Fitting a helical minibinder to a Pseudomonas DUF1652 protein

The site on this DUF1652 domain-containing protein from Pseudomonas poses a problem of mixed chemistry. Nonpolar side chains lie among serines, an asparagine, charged residues and stretches of accessible backbone. Covering nonpolar surface generally pays, but a polar group that loses its water needs a new partner, and a binder has to manage both within a small area.

The target sequence is: MFLSALELRNIIESSFLPKRCECTLSPDLSMTVKIYADGQTDQLDLMVTGIDASGLNGCREINELIAQLRSRQRHVEVEPPSMLGKAL

The starting design, a helical minibinder of 74 residues, is: SSLDEELGELLREIAKASGDFREVAEAMEREGRLNRVNREIAKTLAERLKRETAGDPEVAGAAERAIEILEALQ

Predicted structure:
Amino acid sequence: MFLSALELRNIIESSFLPKRCECTLSPDLSMTVKIYADGQTDQLDLMVTGIDASGLNGCREINELIAQLRSRQRHVEVEPPSMLGKAL
Amino acid sequence: SSLDEELGELLREIAKASGDFREVAEAMEREGRLNRVNREIAKTLAERLKRETAGDPEVAGAAERAIEILEALQ
Repeated sequence: MFLSALELRNIIESSFLPKRCECTLSPDLSMTVKIYADGQTDQLDLMVTGIDASGLNGCREINELIAQLRSRQRHVEVEPPSMLGKAL
Repeated sequence: SSLDEELGELLREIAKASGDFREVAEAMEREGRLNRVNREIAKTLAERLKRETAGDPEVAGAAERAIEILEALQ
């Protein structure tokens, strides 16, 4: 992977500003992205787990991931989330 | 892909410590080809280049100027 885990995390988190976004990457390259509701709250708008980061080797793949996350973000605003991210 | 090639061009301009970086970045932005994700990627790579070339002030300075230009385009 041409980006370090920290670099990839920063790119993803910065792409959602001003919304707070927390991206974590496990040693097995499984990624979790949490996007929080507006305001100073721990309420999540979206949590996506099990993202396979092993293929994030170029700008195209990173752009496609961000586009998918933004698409899911729009669906969450229409449908209530039913996600394990509440425990996190 | 064409996005990877354009980002590669920006990084090469930084490494050359040339004055062409600003013109390339601005042209890409005018054409809608330097979206926010790609600006963050370019900025991240410029920060890495700055760290890796701390012993070469000309290249490290060019990387710093590139970061400033990318931030101004936001």

Every verdict on binding here comes from a computed assessment of a modelled interface, so neither structures nor outcomes are measured. Each variant is made from the best design so far, called the reference, and compared with it. Substitutions are always in the binder.

What do L7T in helix 1 and I41R in helix 3 do to the starting design? Predicted binding is far weaker. In the reference, the binder's L7 rests against the target's C59, while I41 sits among the target's I11, C59 and I62. Putting a charged arginine in that nonpolar cluster is probably costly, but the variant has no reliable modelled pose, and the two substitutions cannot be separated.

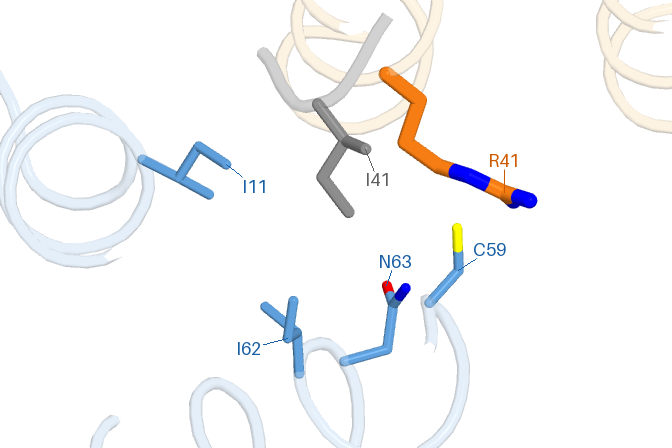
I41R laid onto the reference pose near the target's I11, C59, I62 and N63, with the old side chain gray, the new one orange and target residues blue. Only one of the repeated predictions is pictured each time, with dashes for its possible hydrogen bonds; only those that persist from model to model count as bonds in the text.

How does the design respond to V37A and E40D, both in helix 3? It is predicted to bind much more weakly, and its placement becomes uncertain. The binder's V37 normally lies against the target's N63 and I66, and E40 against the target's S14. Both substitutions keep the general chemistry while shortening the side chain, which suggests that reach matters at one or both positions.

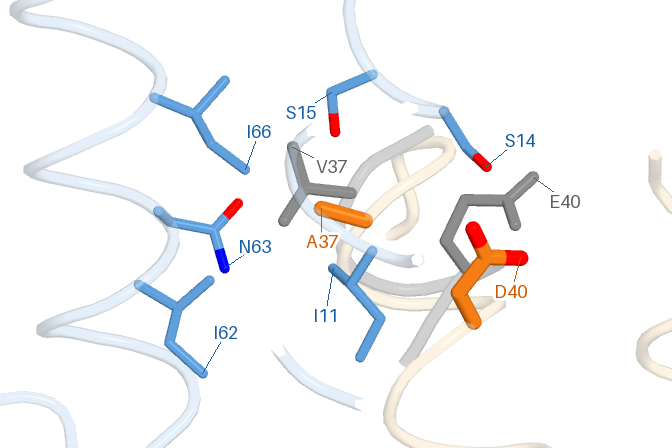
V37A and E40D, with the target's I11, S14, S15, I62, N63 and I66.

What about A62I, in helix 4? Predicted binding is stronger, and this variant becomes the reference. Neither alanine nor isoleucine here keeps in contact with the target, so the effect appears indirect. In helix 2, the binder's D20 and V24 now meet the target's F2 and C59, respectively. In helix 1, D4 and L7 let go of that same cysteine, and in helix 3, R36 stops leaning on the target's S15. The larger side chain may adjust how the binder's helices sit together.

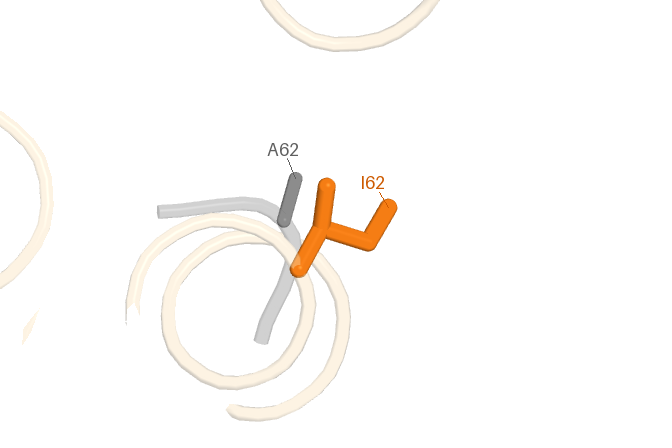
A62I, with the starting binder laid onto the variant's pose and no target residue near enough to draw.

With A62I in place, what follows from N38S and R48Y in helix 3? The prediction is for far weaker binding, with no dependable pose. The binder's N38 had hydrogen-bonded to the target's N63, and R48 had both a hydrogen bond to the target's F2 backbone and a salt bridge to its E7. Serine may be too short for the first job, and tyrosine lacks the charge for the salt bridge.

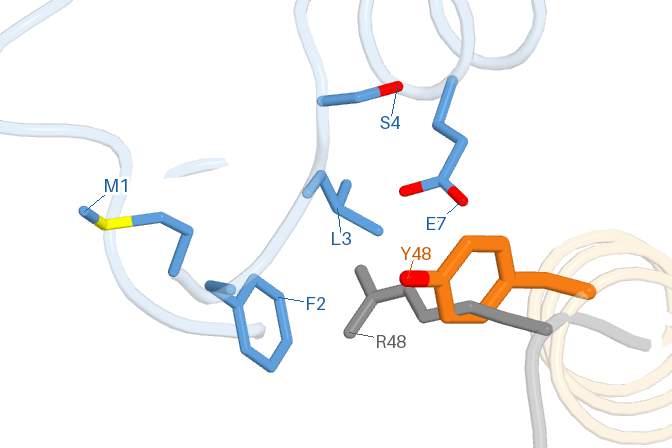
R48Y laid onto the reference pose, beside the target's M1, F2, L3, S4 and E7.

Suppose helix 3 takes V37S and R48N instead? Predicted binding weakens. S37 hydrogen-bonds to the target's N63 but gives up valine's packing against that residue and I66. N48 hydrogen-bonds to the target's E7, without arginine's salt bridge or backbone bond. Elsewhere, the binder's E23 gains a bond to the target's R60 backbone, and N35 loses its bond to the target's N63. The new hydrogen bonds apparently do not repay what is lost.

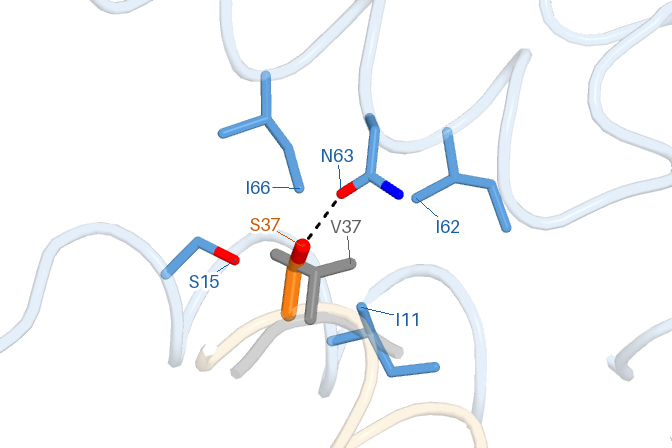
V37S among the target's I11, S15, I62, N63 and I66.

Where do R36E and L45P, also in helix 3, leave the design? They leave it with weaker predicted binding. Position 36 trades a hydrogen bond to the target's S14 backbone for a salt bridge with its R70, while P45 only grazes the target's F2, which leucine had covered. Proline also tends to disrupt a helix, so it could be masking any benefit from the new charge pair.

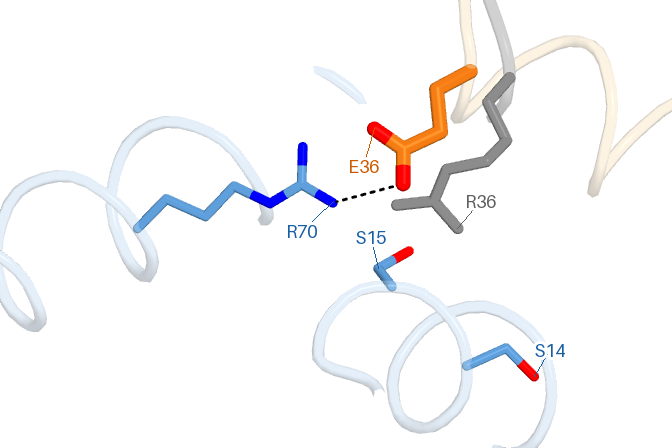
R36E, with the target's S14, S15 and R70.

What happens when E23I in helix 2 is paired with R48H? The modelled binding is weaker. Position 23 shifts its contact from the target's G58 to C59. H48 hydrogen-bonds to the target's E7, but the salt bridge and the bond to the target's F2 backbone are gone. Histidine is shorter than arginine and mostly neutral, so this resembles the loss seen with asparagine, although E23I may contribute too.

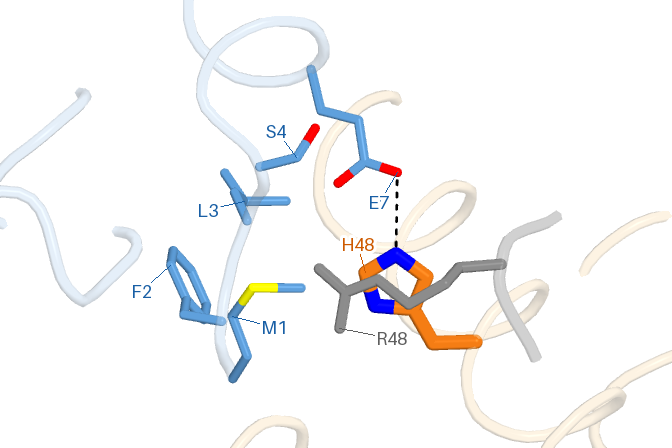
R48H near the target's M1, F2, L3, S4 and E7.

How do two glutamates fare, R30E in helix 2 and N38E in helix 3? Predicted binding is about the same, and the reference stays. Position 30 has no lasting contact with the target in either form. E38 keeps the hydrogen bond to the target's N63, although the binder's V37 slips off that residue. An acid seems acceptable at 38, perhaps because it can still accept a hydrogen bond from the target's amide.

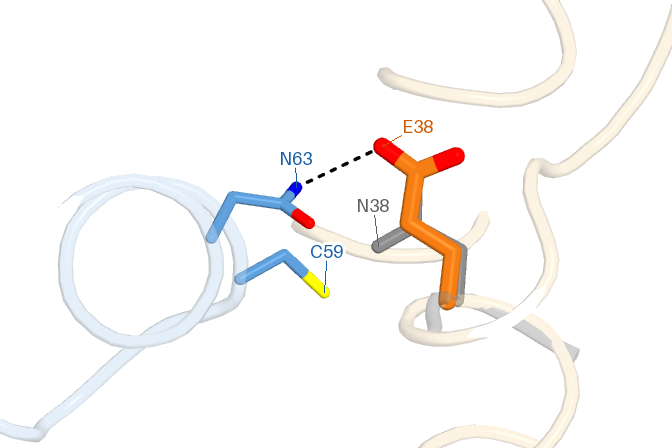
N38E beside the target's C59 and N63.

What is the effect of I41L and R51K in helix 3? Together they weaken predicted binding. L41 still meets the target's I11 and C59, but leaves F2 and I62 and picks up L3. K51 loses arginine's faint contact with the target's E7. Other contacts shift as well, with the binder's D20 moving from the target's F2 to M1. Leucine and isoleucine differ only in branching, so the nonpolar cluster may be sensitive to shape.

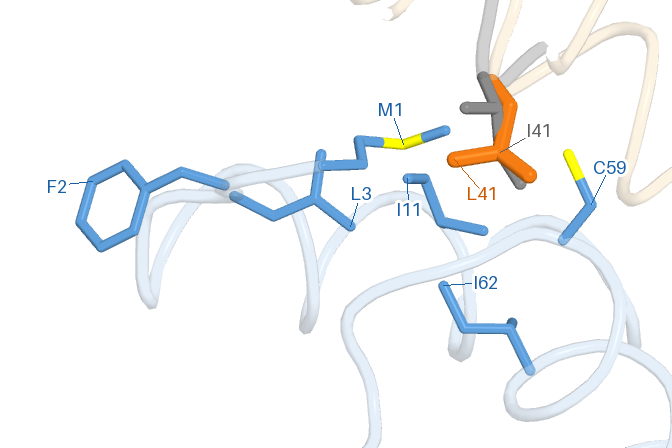
I41L among the target's M1, F2, L3, I11, C59 and I62.

And I41H on its own? Predicted binding is much weaker, and the binder cannot be placed with confidence. This time the loss belongs to position 41 alone. Isoleucine there touches the target's F2, I11, C59 and I62, and a flat, polar ring is presumably a poor match for those greasy surroundings.

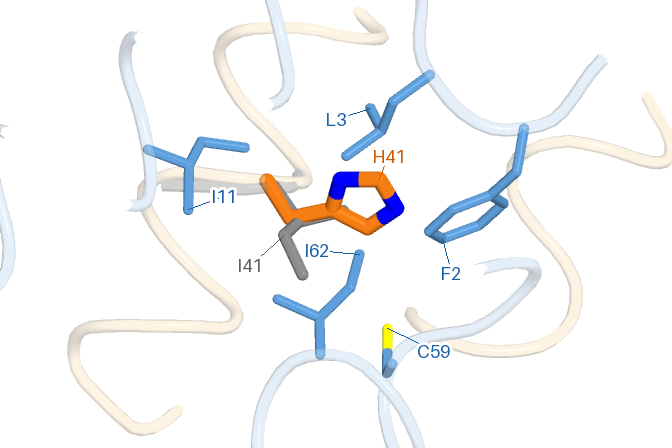
I41H laid onto the reference pose, with the target's F2, L3, I11, C59 and I62.

What does the single substitution R51Q do? It leaves predicted binding essentially unchanged and is not carried forward. In the reference, R51 only brushes the target's E7, and glutamine makes no consistent contact. Since this arginine seems dispensable, I41L looks the likelier cause of the earlier loss alongside R51K.

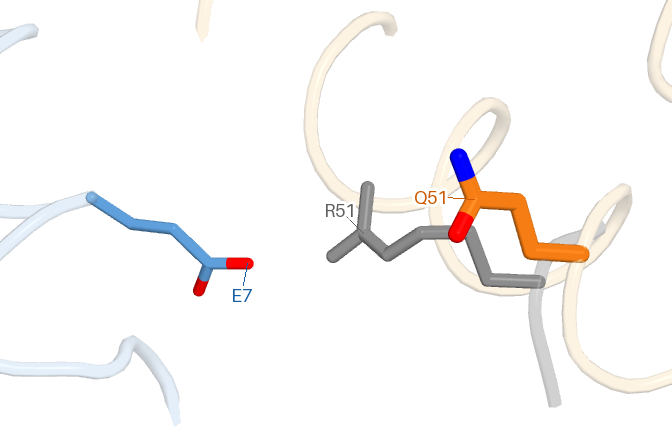
R51Q and the target's E7.

How does V24R in helix 2 combine with N38Q? The pair gives far weaker predicted binding and no trustworthy pose. The binder's V24 had rested on the target's C59, and N38 had bonded to the target's N63. Glutamine keeps the amide, and the similarly sized glutamate was tolerated at 38, so suspicion falls mainly on the long, charged arginine at 24.

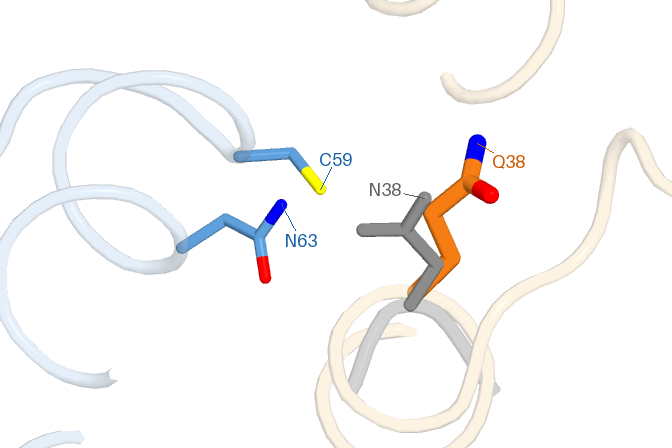
N38Q, with the target's C59 and N63.

What comes of I41W with R48D? Binding is predicted to be far weaker, and the model settles on no convincing arrangement. Tryptophan is probably too bulky for isoleucine's place among the target's F2, I11, C59 and I62. Aspartate at 48 would set a negative charge near the target's E7, where arginine had made a salt bridge. Either could account for the result.

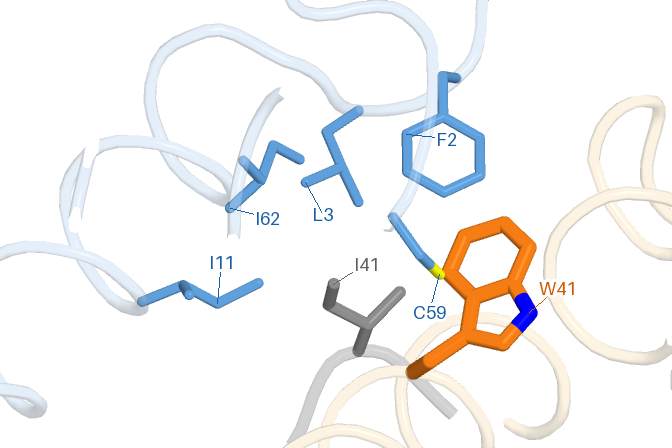
I41W laid onto the reference pose, near the target's F2, L3, I11, C59 and I62.

What if the loop before helix 3 takes N35Y and its helical neighbour takes R36W? Predicted binding falls sharply. The reference uses N35 to hydrogen-bond to the target's N63, and R36 to reach the target's S14 backbone. Two large rings may break those bonds or crowd this edge of the site, though without a reliable pose that remains a guess.

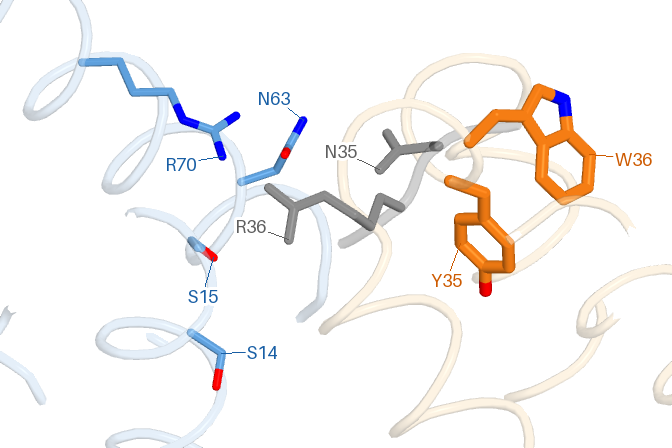
N35Y and R36W, with the target's S14, S15, N63 and R70.

How does the design respond to V24L and N38D? Predicted binding is far stronger, and both substitutions join A62I in the new reference. Their partners stay the same, with L24 against the target's C59 and D38 hydrogen-bonded to its N63. The binder's E23 gains a bond to the target's R60 backbone, while D20 comes off the target's F2. Leucine may fill the space by the cysteine more fully, and aspartate may be a better acceptor, but the contacts alone do not explain so large a gain.

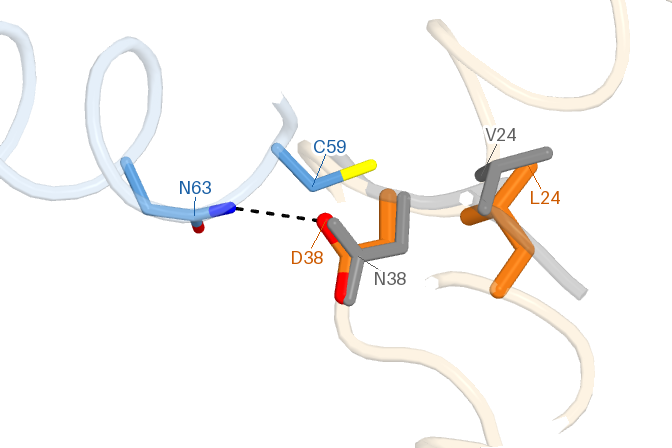
V24L and N38D beside the target's C59 and N63.

On this background, what do N35V in the loop and E40I in helix 3 do? They strengthen predicted binding, and the reference now carries both. Where glutamate only skimmed the target's I11 and S14, I40 lies against both and reaches S15. V35 gives up the hydrogen bond to the target's N63 and hardly meets it. Elsewhere, the binder's D20 and R36 gain bonds to the backbone of the target's F2 and S15, respectively, D38 settles against the target's C59, and I41 and L45 leave the target's F2. The added nonpolar contact at 40 is a plausible cause, though it is not tested alone.

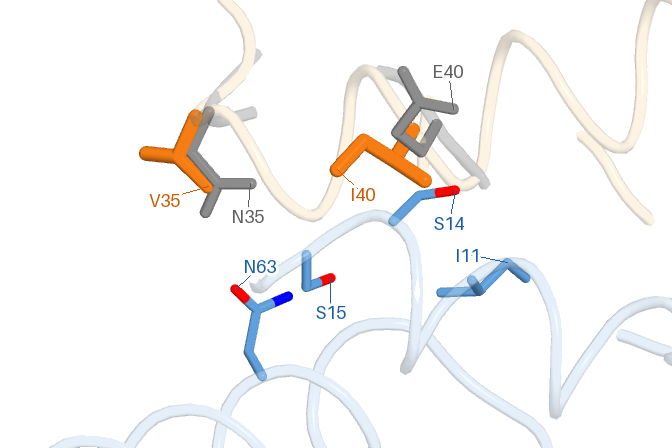
E40I and N35V, with the target's I11, S14, S15 and N63.

What about I14M in helix 1, together with D38N? Predicted binding holds about level, so the reference is retained. The binder's position 14 has no regular contact with the target either way, and N38 keeps aspartate's contacts with the target's C59 and N63. The charge at 38 therefore seems unimportant. That hints that V24L supplied much of the earlier large gain, unless I14M is offsetting a loss here.

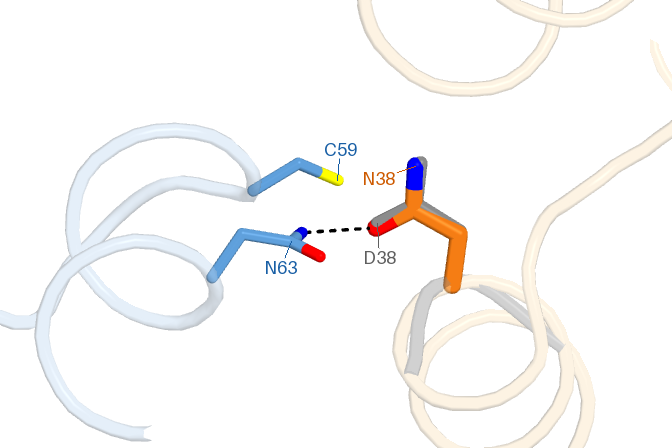
D38N next to the target's C59 and N63.

How does E23Y fare by itself in helix 2? It is predicted to bind far more weakly. The binder's E23 lies over the target's G58 and C59 and hydrogen-bonds to the backbone of C59 and R60, despite the target's negative E61 nearby. Tyrosine keeps only the packing against C59, and the binder's D20 also loses its backbone bond as neighbouring contacts rearrange. These target residues sit at the start of a helix, where backbone NH groups are typically unpaired, so a carboxylate probably caps them in a way the ring cannot.

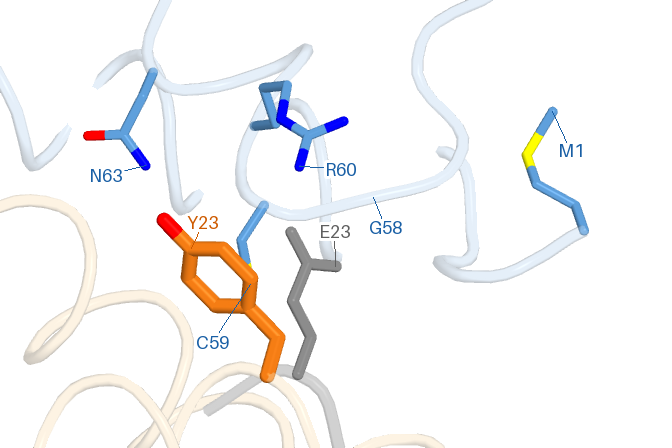
E23Y near the target's M1, G58, C59, R60 and N63.

What happens with V37W and I41M in helix 3? Predicted binding is much weaker, with no credible pose. In the reference, V37 fits against the target's N63 and I66, and I41 against its M1, I11, C59 and I62. Both replacements are hydrophobic, so the trouble is probably shape, whether tryptophan's bulk, methionine's flexible, unbranched chain, or both.

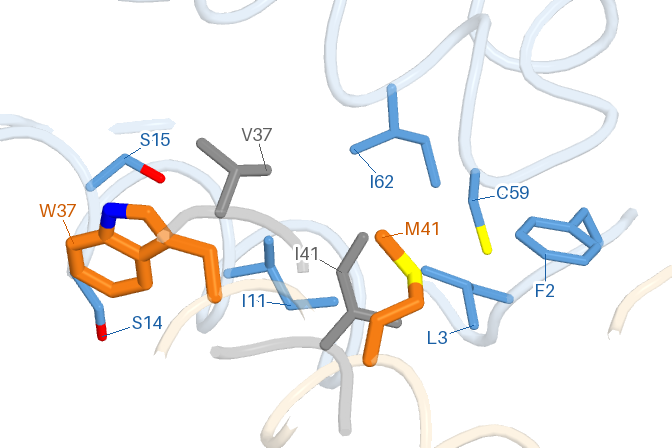
V37W and I41M laid onto the reference pose, with the target's F2, L3, I11, S14, S15, C59 and I62.

The best design of the series carries V24L, N35V, N38D, E40I and A62I. Its predicted binding is far stronger than that of the start, and its interface is modelled with confidence. Its sequence is: SSLDEELGELLREIAKASGDFRELAEAMEREGRLVRVDRIIAKTLAERLKRETAGDPEVAGIAERAIEILEALQ

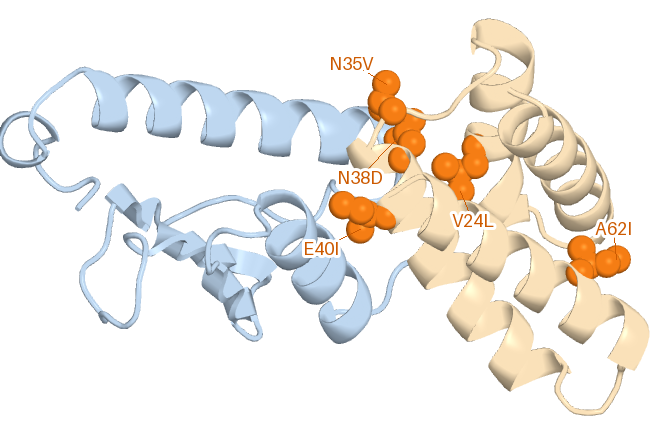
The whole final complex, with the target pale blue, the binder pale orange and the side chains that differ from the start as orange spheres.

The predictions favor a binder that covers the target's I11, C59, I62 and I66 with branched, nonpolar side chains. Isoleucine at 41 is central, as every variant that replaces it has weaker predicted binding. Around it, the favored designs have valine at 37, isoleucine at 40 and leucine at 24, although the evidence for those comes from paired substitutions. Isoleucine at the binder's own position 62 helps from outside the interface.

Around this patch, the predictions favor polar groups that can reach specific partners. These are glutamate at 23 for the backbone of the target's C59 and R60, arginine at 48 for its E7 and its F2 backbone, and arginine at 36 for the backbone around its S14. Position 38 appears to need a hydrogen-bonding partner for the target's N63, with aspartate, asparagine and glutamate all serving, while 14, 30 and 51 tolerate the changes tried. The things to avoid are charged or polar side chains in the nonpolar patch, shorter replacements for V37 or R48, proline within helix 3, and aromatic rings at the contact positions where they were tried.